The target was cyclic pyranopterin monophosphate synthase MoaC from a Chloroflexota bacterium.

Target sequence: MSEEQSINMSDISNKESSNRYASAMCEVVVNQEIIDKINNHSLPKGDIIAAAKLAGILAVKKTHEMIPLCHAIPVSNADVSILLPNIQEDKLVIKIISVVESFYKTGVEMEALAAVSIAGLTIYDMTKSISHSVELKNIRLLEKRGGKSGDYKAKN

Starting minibinder sequence: NERREELKAELEEVFEDMFDLLEFGRENEDDPGFDQEEFSDAWSALVNRVLRIWKEIDEIDRQ

The predicted pose of the binder on its target:
Amino acid sequence: MSEEQSINMSDISNKESSNRYASAMCEVVVNQEIIDKINNHSLPKGDIIAAAKLAGILAVKKTHEMIPLCHAIPVSNADVSILLPNIQEDKLVIKIISVVESFYKTGVEMEALAAVSIAGLTIYDMTKSISHSVELKNIRLLEKRGGKSGDYKAKN
Amino acid sequence: NERREELKAELEEVFEDMFDLLEFGRENEDDPGFDQEEFSDAWSALVNRVLRIWKEIDEIDRQ
């Protein structure tokens, strides 16, 4: 095998498989009417929590299709958590957290970021009949473990 | 609507940039100089461009 091959697919033949972990977040800024409708199950497009979780998990499985010539990643665990705001808080923010794990030659940071991003966009799509003022903020990697570049953990 | 078609074209350009960024991240993840925060910031900016464009298209469709 040679790194000099002019091929269309990333050459990972020489990389070692290892346990890979990544977690990311996204915050969806909403208003009180949206929260009320979620809690009352009154959204026109149905169960936003289930839809956003499913969309995020599907994005993990589809990320390699978004990266040309990328190897499919054998994801062993994918989780997307949707956390509704506490009424006591000053900001009305839905928190989305992803966790992705695999045993493979490449990391899963991109999968984790894609998951929270697609879940956040799904929340916008399902609430846009109520408000176009929904915002996505704080989209970032929280943690990664494994790989040659070492571990990463966001400072806040 | 001419503005709507312009926005759809811009959205396609943003998706292409997102694909390019993901490829860059995957190919460089083992590089000691790879900065995860810079990558995440760039990704976030592209996601927010998608949201902005969707909002503008939705506003056109609402009127």
């Amino acid at each position: 095998m040679s790194e000099e091959q002019s091929i269309n697919m990333s050459d990972i033949s020489n990389k070692e498989s290892s346990n890979r972990y990544a977690s990311a977040m996204c915050e969806v800024v909403v208003n009180q009417e949206i929260i009320d409708k979620i809690n009352n199950h009154s959204l026109p497009k149905g169960d936003i929590i289930a839809a956003a979780k499913l969309a995020g998990i599907l994005a993990v499985k589809k990320t390699h299709e978004m990266i040309p010539l990328c190897h499919a990643i054998p994801v062993s665990n994918a989780d997307v958590s949707i956390l509704l705001p506490n009424i006591q808080e000053d900001k009305l923010v839905i928190k989305i957290i992803s966790v992705v794990e695999s045993f493979y030659k490449t990391g899963v940071e991109m999968e984790a970021l894609a998951a929270v991003s697609i879940a956040g966009l799904t929340i916008y799509d399902m609430t846009k009949s109520i408000s176009h003022s929904v915002e996505l903020k704080n989209i970032r990697l929280l943690e990664k473990r494994g790989g040659k570049s070492g571990d990463y953990k966001a400072k806040n | 609507n001419e503005r709507r078609e312009e926005l759809k074209a811009e959205l396609e350009e943003v998706f292409e940039d997102m694909f390019d960024l993901l490829e860059f991240g995957r190919e460089n993840e083992d590089d000691p100089g790879f900065d995860q925060e810079e990558f995440s910031d760039a990704w976030s900016a592209l996601v927010n461009r998608v949201l902005r464009i969707w909002k503008e298209i939705d506003e056109i469709d609402r009127q």

Every structure and outcome here was computed by structure prediction, and none was measured in an assay.

The first mutant combined E29D and D30Y in the binder's loop with N48Q in its second helix. Glu29 had touched the target's Thr106 and hydrogen-bonded to Gly107 and Ser149, Asp30 had formed a salt bridge with the target's Lys15, and Asn48 had bonded to the backbone of its Leu136. With these edits in place, the target was predicted to be engaged less well than by the parent sequence. Gln48 kept its bond and Asp29 paired with the target's Arg20, but the Gly107 bond was gone. Tyr30 lay against the target's Gly107 and Glu109, probably a poor exchange for a charge pair.

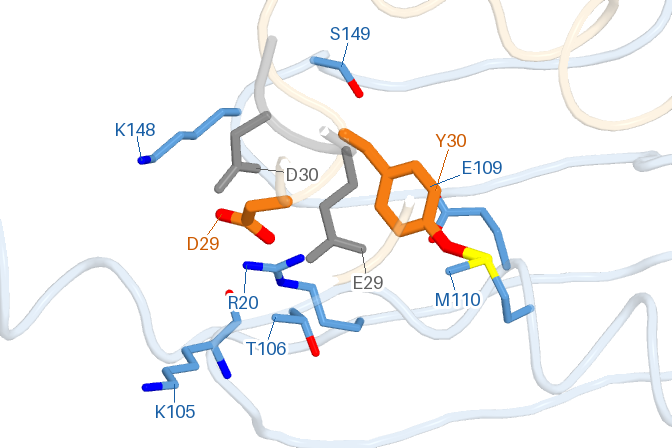
E29D and D30Y near the target's Arg20, Thr106 and Glu109, with old side chains in gray, new ones in orange and target residues in blue. Dashes in these pictures mark polar contacts in a single prediction; the text goes by what most predictions agree on, which may be fewer bonds.

Next came G25A in the first helix, D30L in the loop and R62E at the end of the second helix. Gly25 had grazed the target's Met110, Asp30 had paired with its Lys15, and Arg62 had rested on its His132. In this mutant, predicted recognition of the target was poorer. Ala25 packed on Met110 and Glu62 hydrogen-bonded to His132, but Leu30 could only lean on Lys15. Losing that salt bridge may again have outweighed the gains.

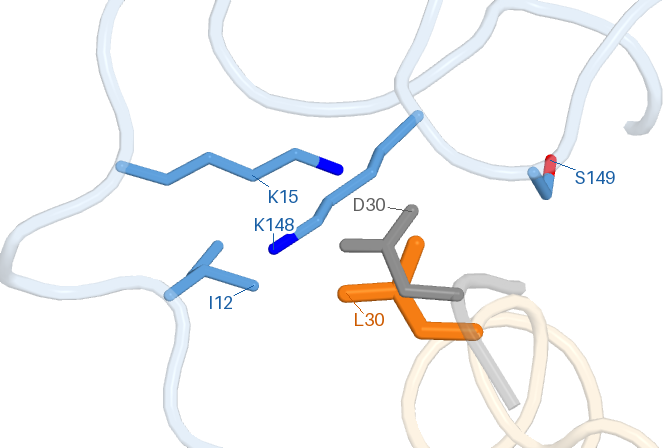
D30L beside the target's Ile12, Lys15 and Lys148.

L22A, D30E and L51Q followed. In the first helix, Leu22 had packed on the target's Met66, Ile67 and Met110; in the second, Leu51 had sat among its Leu121, Tyr124, Glu135 and Leu136. Asp30 had paired with the target's Lys15. The mutant looked like a far worse binder than the parent sequence in the prediction. Ala22 reached only Met110, and Glu30 lost the salt bridge despite keeping its charge. Gln51 found backbone hydrogen bonds, but these probably could not repay burying an amide in a largely hydrophobic site.

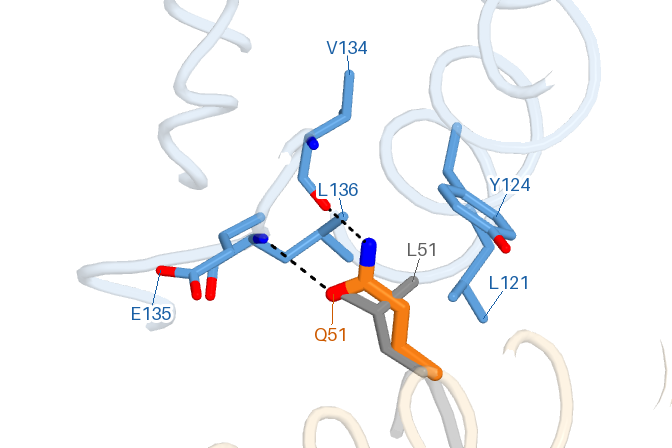
L51Q among the target's Leu121, Tyr124, Val134 and Leu136.

E29R came with K55H and D58H in the second helix. Glu29 had bonded to the target's Gly107, Lys55 to the backbone of its His132 and Val134, and Asp58 to its Tyr124 and Lys128. With these edits, modelled engagement of the target was much weaker than for the parent sequence. No reliable pose emerged, so new contacts could not be read. Histidine lacks lysine's reach and aspartate's negative charge, which may have undone that polar network.

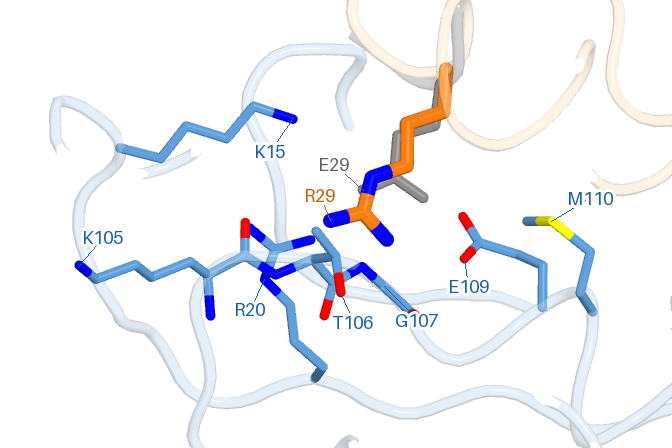
E29R laid onto the parent sequence's pose, near the target's Lys15, Thr106 and Glu109.

Another mutant carried F19M, E29L and L51R. Phe19, in the first helix, had packed on the target's Met66, Glu29 had bonded to its Gly107, and Leu51 had nestled against its Leu121 and Leu136. Predicted recognition was far poorer, and the model again could not place the binder with confidence. A bulky, charged arginine in Leu51's hydrophobic site was a plausible cause, though the edits were not separated.

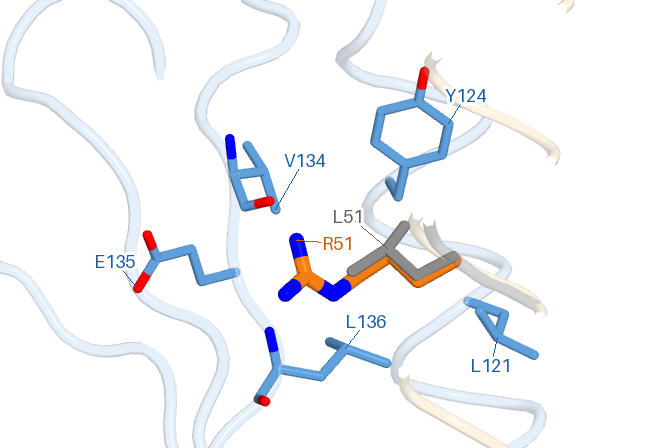
L51R laid onto the parent sequence's pose, among the target's Leu121, Tyr124 and Leu136.

G25Y was joined by S40Y and N48V in the second helix. Gly25 had skimmed the target's Met110, Ser40 had touched its Arg140, and Asn48 had bonded to its Leu136 backbone. This mutant was predicted to be a much worse binder than the parent sequence. Tyr25 reached the target's Glu109 and Met110, and Tyr40 its Leu113 and Leu141, but Val48 lost the hydrogen bond. The binder's Glu29 and Gln36 also lost contacts, suggesting that the rings crowded their neighbours.

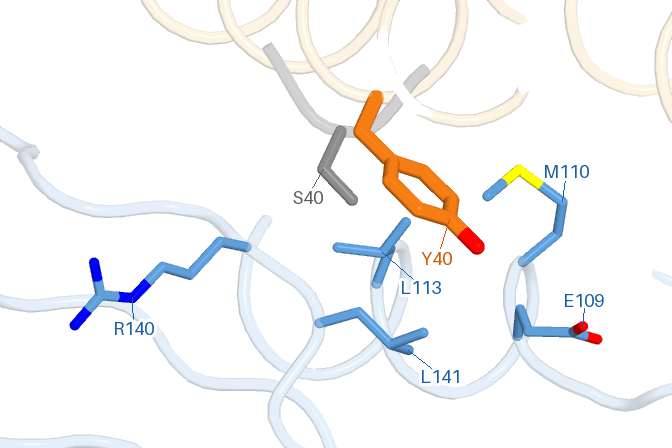
S40Y near the target's Leu113, Arg140 and Leu141.

L22I, G25N and R26N all fell in the first helix. Leu22 and Gly25 had faced the target's Met110, while Arg26 had packed on its Ile67, Thr106 and Met110 and paired with its Glu111. With these edits in place, the target was predicted to be engaged about as well as by the parent sequence, which was retained. Asn26 made little contact, but Ile22 still packed on Ile67 and Met110, Asn25 bonded to the target's Glu109, and the binder's Glu29 paired with the target's Lys15. These new polar contacts may have offset the lost salt bridge.

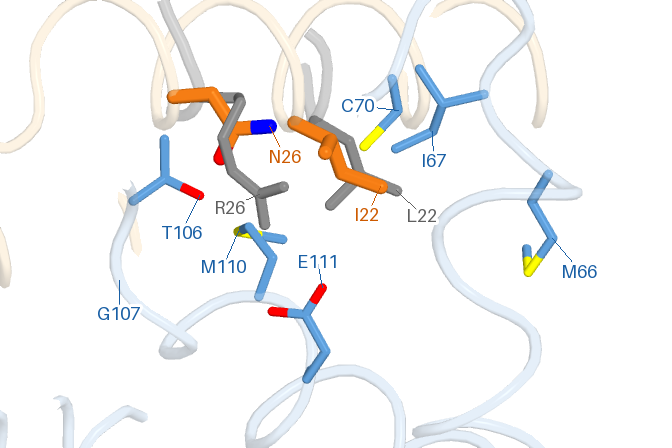
R26N and L22I near the target's Ile67, Met110 and Glu111.

R26K, E27M and E29Q spanned the turn from the first helix into the loop. Arg26 had paired with the target's Glu111, Glu27 had made no steady contact, and Glu29 had sat close to the target's like-charged Glu109. In this mutant, predicted recognition was better, and it became the parent sequence. Lys26 kept the salt bridge and hydrogen-bonded to the target's Thr106 and Gly107, while Met27 touched its Leu69. Gln29 kept the Gly107 bond without a negative charge, probably easing repulsion. The binder's Asp30 also gained a salt bridge to the target's Arg20. No single edit could be credited.

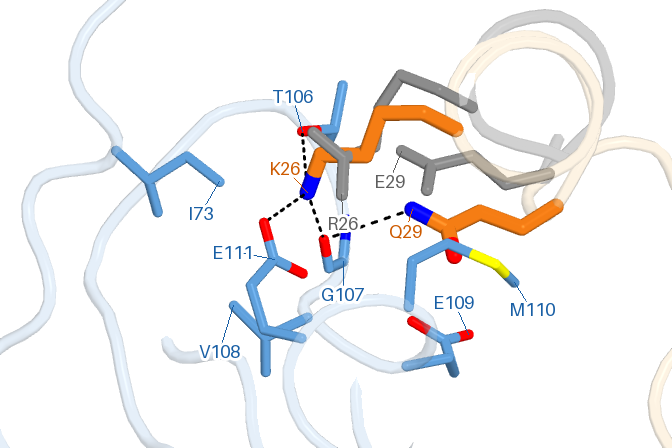
R26K and E29Q beside the target's Thr106, Gly107, Glu109 and Glu111.

On this new parent sequence came E23N, K26I and Q29R. Glu23, in the first helix, had touched the target's Pro68, Lys26 had bonded to its Thr106, Gly107 and Glu111, and Gln29 had shared Gly107. The mutant looked like a far worse binder in the model. Asn23 made only faint contact, Ile26 packed on the target's Ile67, Cys70 and Met110, and Arg29 took over lysine's polar partners. Since those bonds survived, the contacts did not readily explain so large a drop.

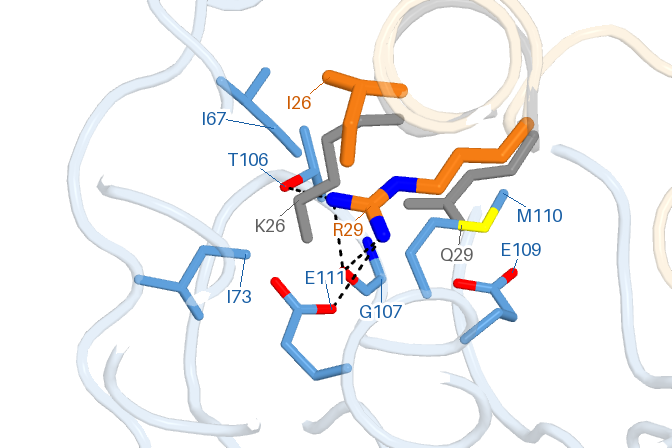
Q29R and K26I near the target's Ile67, Thr106, Met110 and Glu111.

L22E, G25S and K26E returned to the first helix, where Leu22 had packed on the target's Met110, Gly25 had brushed it, and Lys26 had paired with its Glu111. With these edits, predicted engagement was weaker than for the parent sequence. Ser25 added little, Glu22 lay on the target's Cys70 and Met110, and Glu26 moved to its His71, abandoning lysine's bonds. Added negative charge probably suited neither the hydrophobic Met110 nor the acidic Glu111.

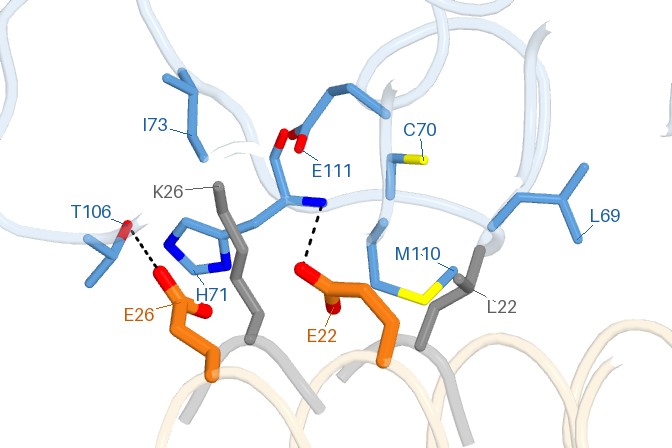
K26E and L22E near the target's Cys70, His71, Met110 and Glu111.

The next mutant held D30V, L51V and E59F. Asp30 had bridged the target's Lys15 and Arg20, Leu51 had packed between its Leu121 and Leu136, and Glu59, late in the second helix, had grazed its His132. Modelled recognition was much poorer. Val30 touched only the target's Thr106, Val51 no longer reached its Leu121 or Glu135, and Phe59 found no steady partner. Lost salt bridges and an underfilled hydrophobic site probably both contributed.

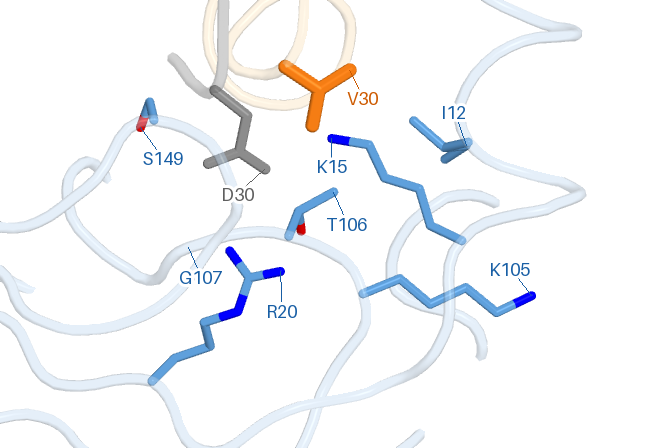
D30V near the target's Lys15, Arg20 and Thr106.

M27K, S44K and R62A came next. Met27 had touched the target's Leu69, Ser44 in the second helix had hydrogen-bonded to its Ile139 backbone, and Arg62 had just reached its His132. This mutant was expected to bind far worse than the parent sequence. Lys27 only skimmed the target's Asn8 and Ser10, Lys44 touched Ile139 without the bond, and Ala62 had no steady contact. A long, charged side chain may have fitted poorly where serine's small hydroxyl met the backbone.

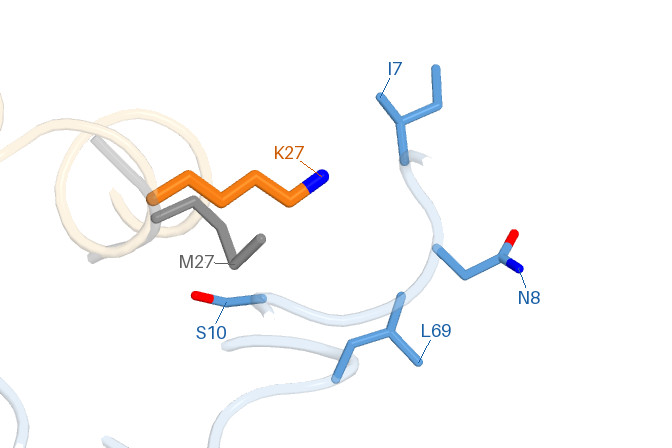
M27K near the target's Asn8, Ser10 and Leu69.

F19W was combined with Q36M and S40T, early in the second helix. Phe19 had packed on the target's Met66, Gln36 on its Leu141 and Tyr152, and Ser40 on its Arg140. With these edits in place, the target was predicted to be engaged better, and the mutant became the parent sequence. Trp19 lay on the target's Lys62, Thr40 stayed on Arg140, and Met36 spanned the target's Glu109, Met110 and Leu141. Methionine's flexible, nonpolar chain plausibly suited that patch, although either other edit may have contributed.

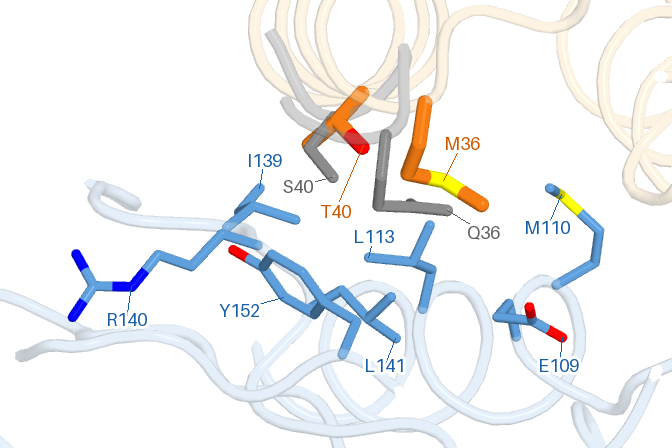
Q36M and S40T near the target's Met110, Arg140 and Leu141.

N48M, L51M and K55R ran along the second helix. Asn48 by now only grazed the target's Leu136, Leu51 had packed from its Leu121 to Leu136, and Lys55 had bonded to its His132 and Val134 backbone and paired with its Glu135. Predicted recognition was poorer than for the parent sequence. Met48 packed on Leu136, but Met51 lost Leu121, and Arg55 kept the backbone bonds without the salt bridge. Even conservative edits seemed to loosen this closely fitted region.

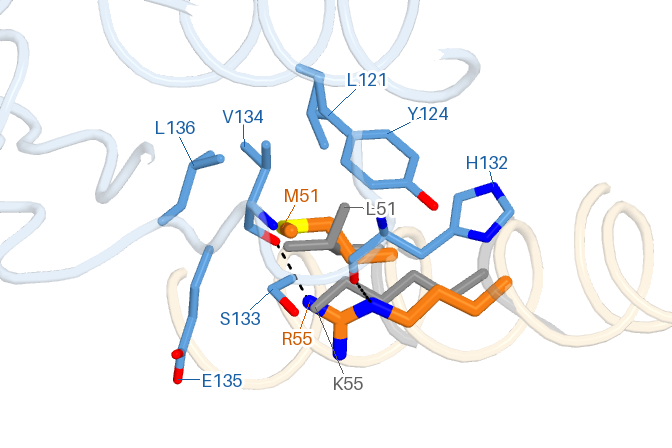
L51M and K55R near the target's Leu121, Tyr124, His132 and Glu135.

N48M was then tried with L22D and E59S. Asn48 had brushed the target's Leu136, Leu22 had packed on its Met110, and Glu59 had hydrogen-bonded to its His132. In the prediction, the mutant looked like a much worse binder than the parent sequence. The pose shifted, Met48 moved to the target's Lys137, Ser59 lost contact, and the binder's Lys26 lost its hydrogen bonds. Asp22 put a charge against Met110, which may have helped displace the first helix.

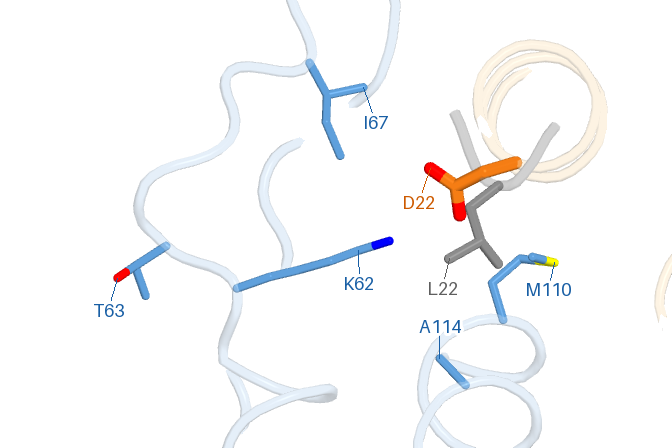
L22D near the target's Ile67, Met110 and Ala114.

K26R was accompanied by F39Y and V47S in the second helix. Lys26 had bonded to the target's Thr106, Gly107 and Glu111, Phe39 had packed on its Met110 and Leu113, and Val47 on its Ser117, Leu121 and Ile139. With these edits, modelled engagement was far weaker than for the parent sequence. Arg26 lost the Gly107 bond but kept the salt bridge, and Tyr39 packed much as before. Ser47 bonded to Ser117 but gave up the hydrophobic packing, perhaps the greatest cost.

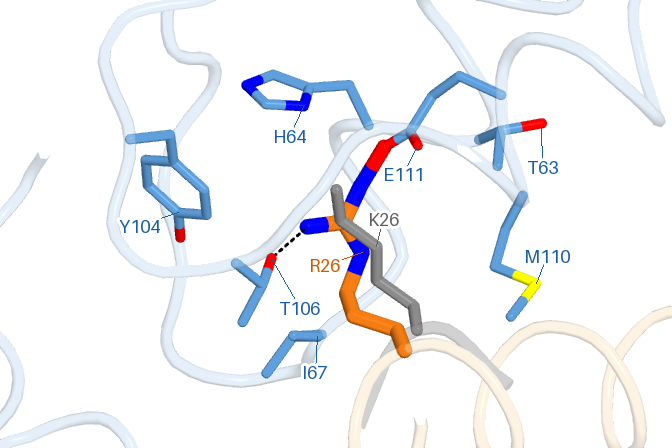
K26R near the target's Ile67, Thr106 and Glu111.

Another mutant carried K26D, F34L and D58L. Lys26 had paired with the target's Glu111, Phe34 in the loop had packed on its Met110, and Asp58 had bonded to its Tyr124 and Lys128. Predicted recognition was far poorer than for the parent sequence. Asp26 placed a like charge near Glu111, Leu34 lost steady contact, and Leu58 touched the target's Lys128 and His132 without polar bonds. Breaking salt bridges at both ends of the interface was a likely cause.

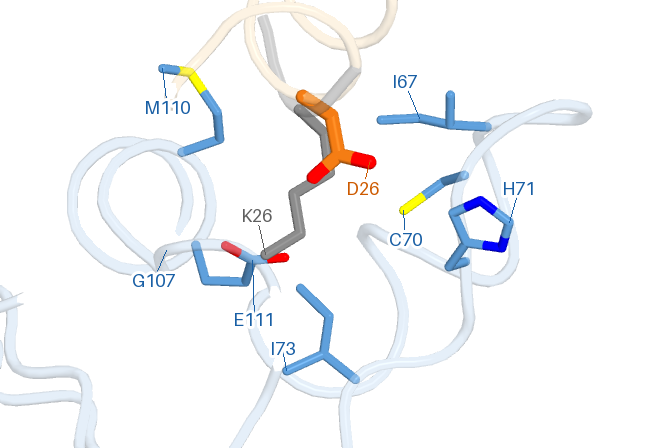
K26D near the target's Cys70, Met110 and Glu111.

M27Y, D30S and T40W followed. Met27 had lightly touched the target's Ile12, Ile67 and Leu69, Asp30 had bridged its Lys15 and Arg20, and Thr40 had rested on its Arg140. The mutant was predicted to be a far worse binder than the parent sequence. Tyr27 packed on the target's Ile67 and Pro68, and Trp40 spread over its Leu113, Arg140, Leu141 and Tyr152, while Ser30 lost contact. The added aromatic surface apparently could not replace the salt bridges, and may itself have been too bulky.

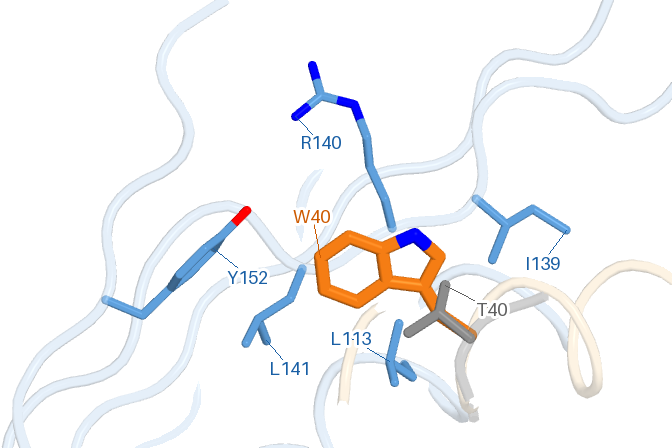
T40W among the target's Leu113, Arg140, Leu141 and Tyr152.

The best design overall carried F19W, R26K, E27M, E29Q, Q36M and S40T. It was predicted to bind far better than the starting design, with a confidently modelled interface.

Final sequence: NERREELKAELEEVFEDMWDLLEFGKMNQDDPGFDMEEFTDAWSALVNRVLRIWKEIDEIDRQ

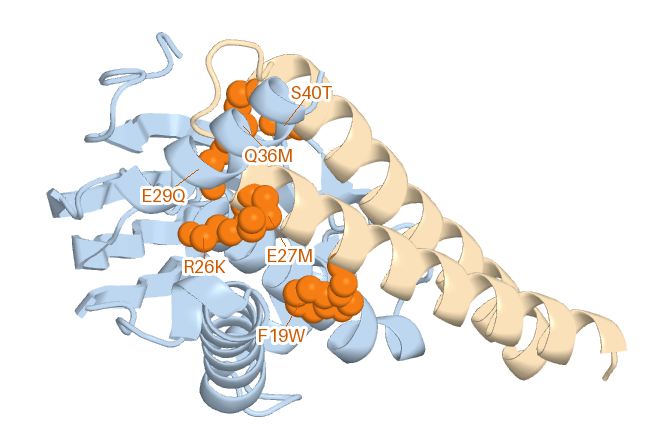
The whole final complex, with the target in pale blue, the binder in pale orange and side chains that differ from the start as orange spheres.

Because edits always came in groups, each preference is an inference. The predictions favored a hydrophobic second helix, with the binder's Phe39, Trp43, Val47, Val50, Leu51 and Trp54 covering the target from Met110 and Leu113 to Leu121, Tyr124 and Leu136. Every mutant that replaced Leu51 fared worse. Nearby, they favored keeping the binder's Lys55 for the target's Glu135 and adjacent backbone, and Asp58 for its Tyr124 and Lys128.

At the other end, the predictions favored lysine at binder position 26 facing the target's Thr106, Gly107 and Glu111, although asparagine was tolerated alongside other edits. They favored neutral glutamine at 29 beside the target's Glu109, and aspartate at 30 for its Lys15 and Arg20. Around the target's Met110 and Leu141, they favored leucine or isoleucine at binder position 22, methionine at 36 and a small residue at 40. They disfavored acids at 22 or 26, arginine at 29, any tested replacement of Asp30, large rings at 40, and polar side chains at 47 or 51.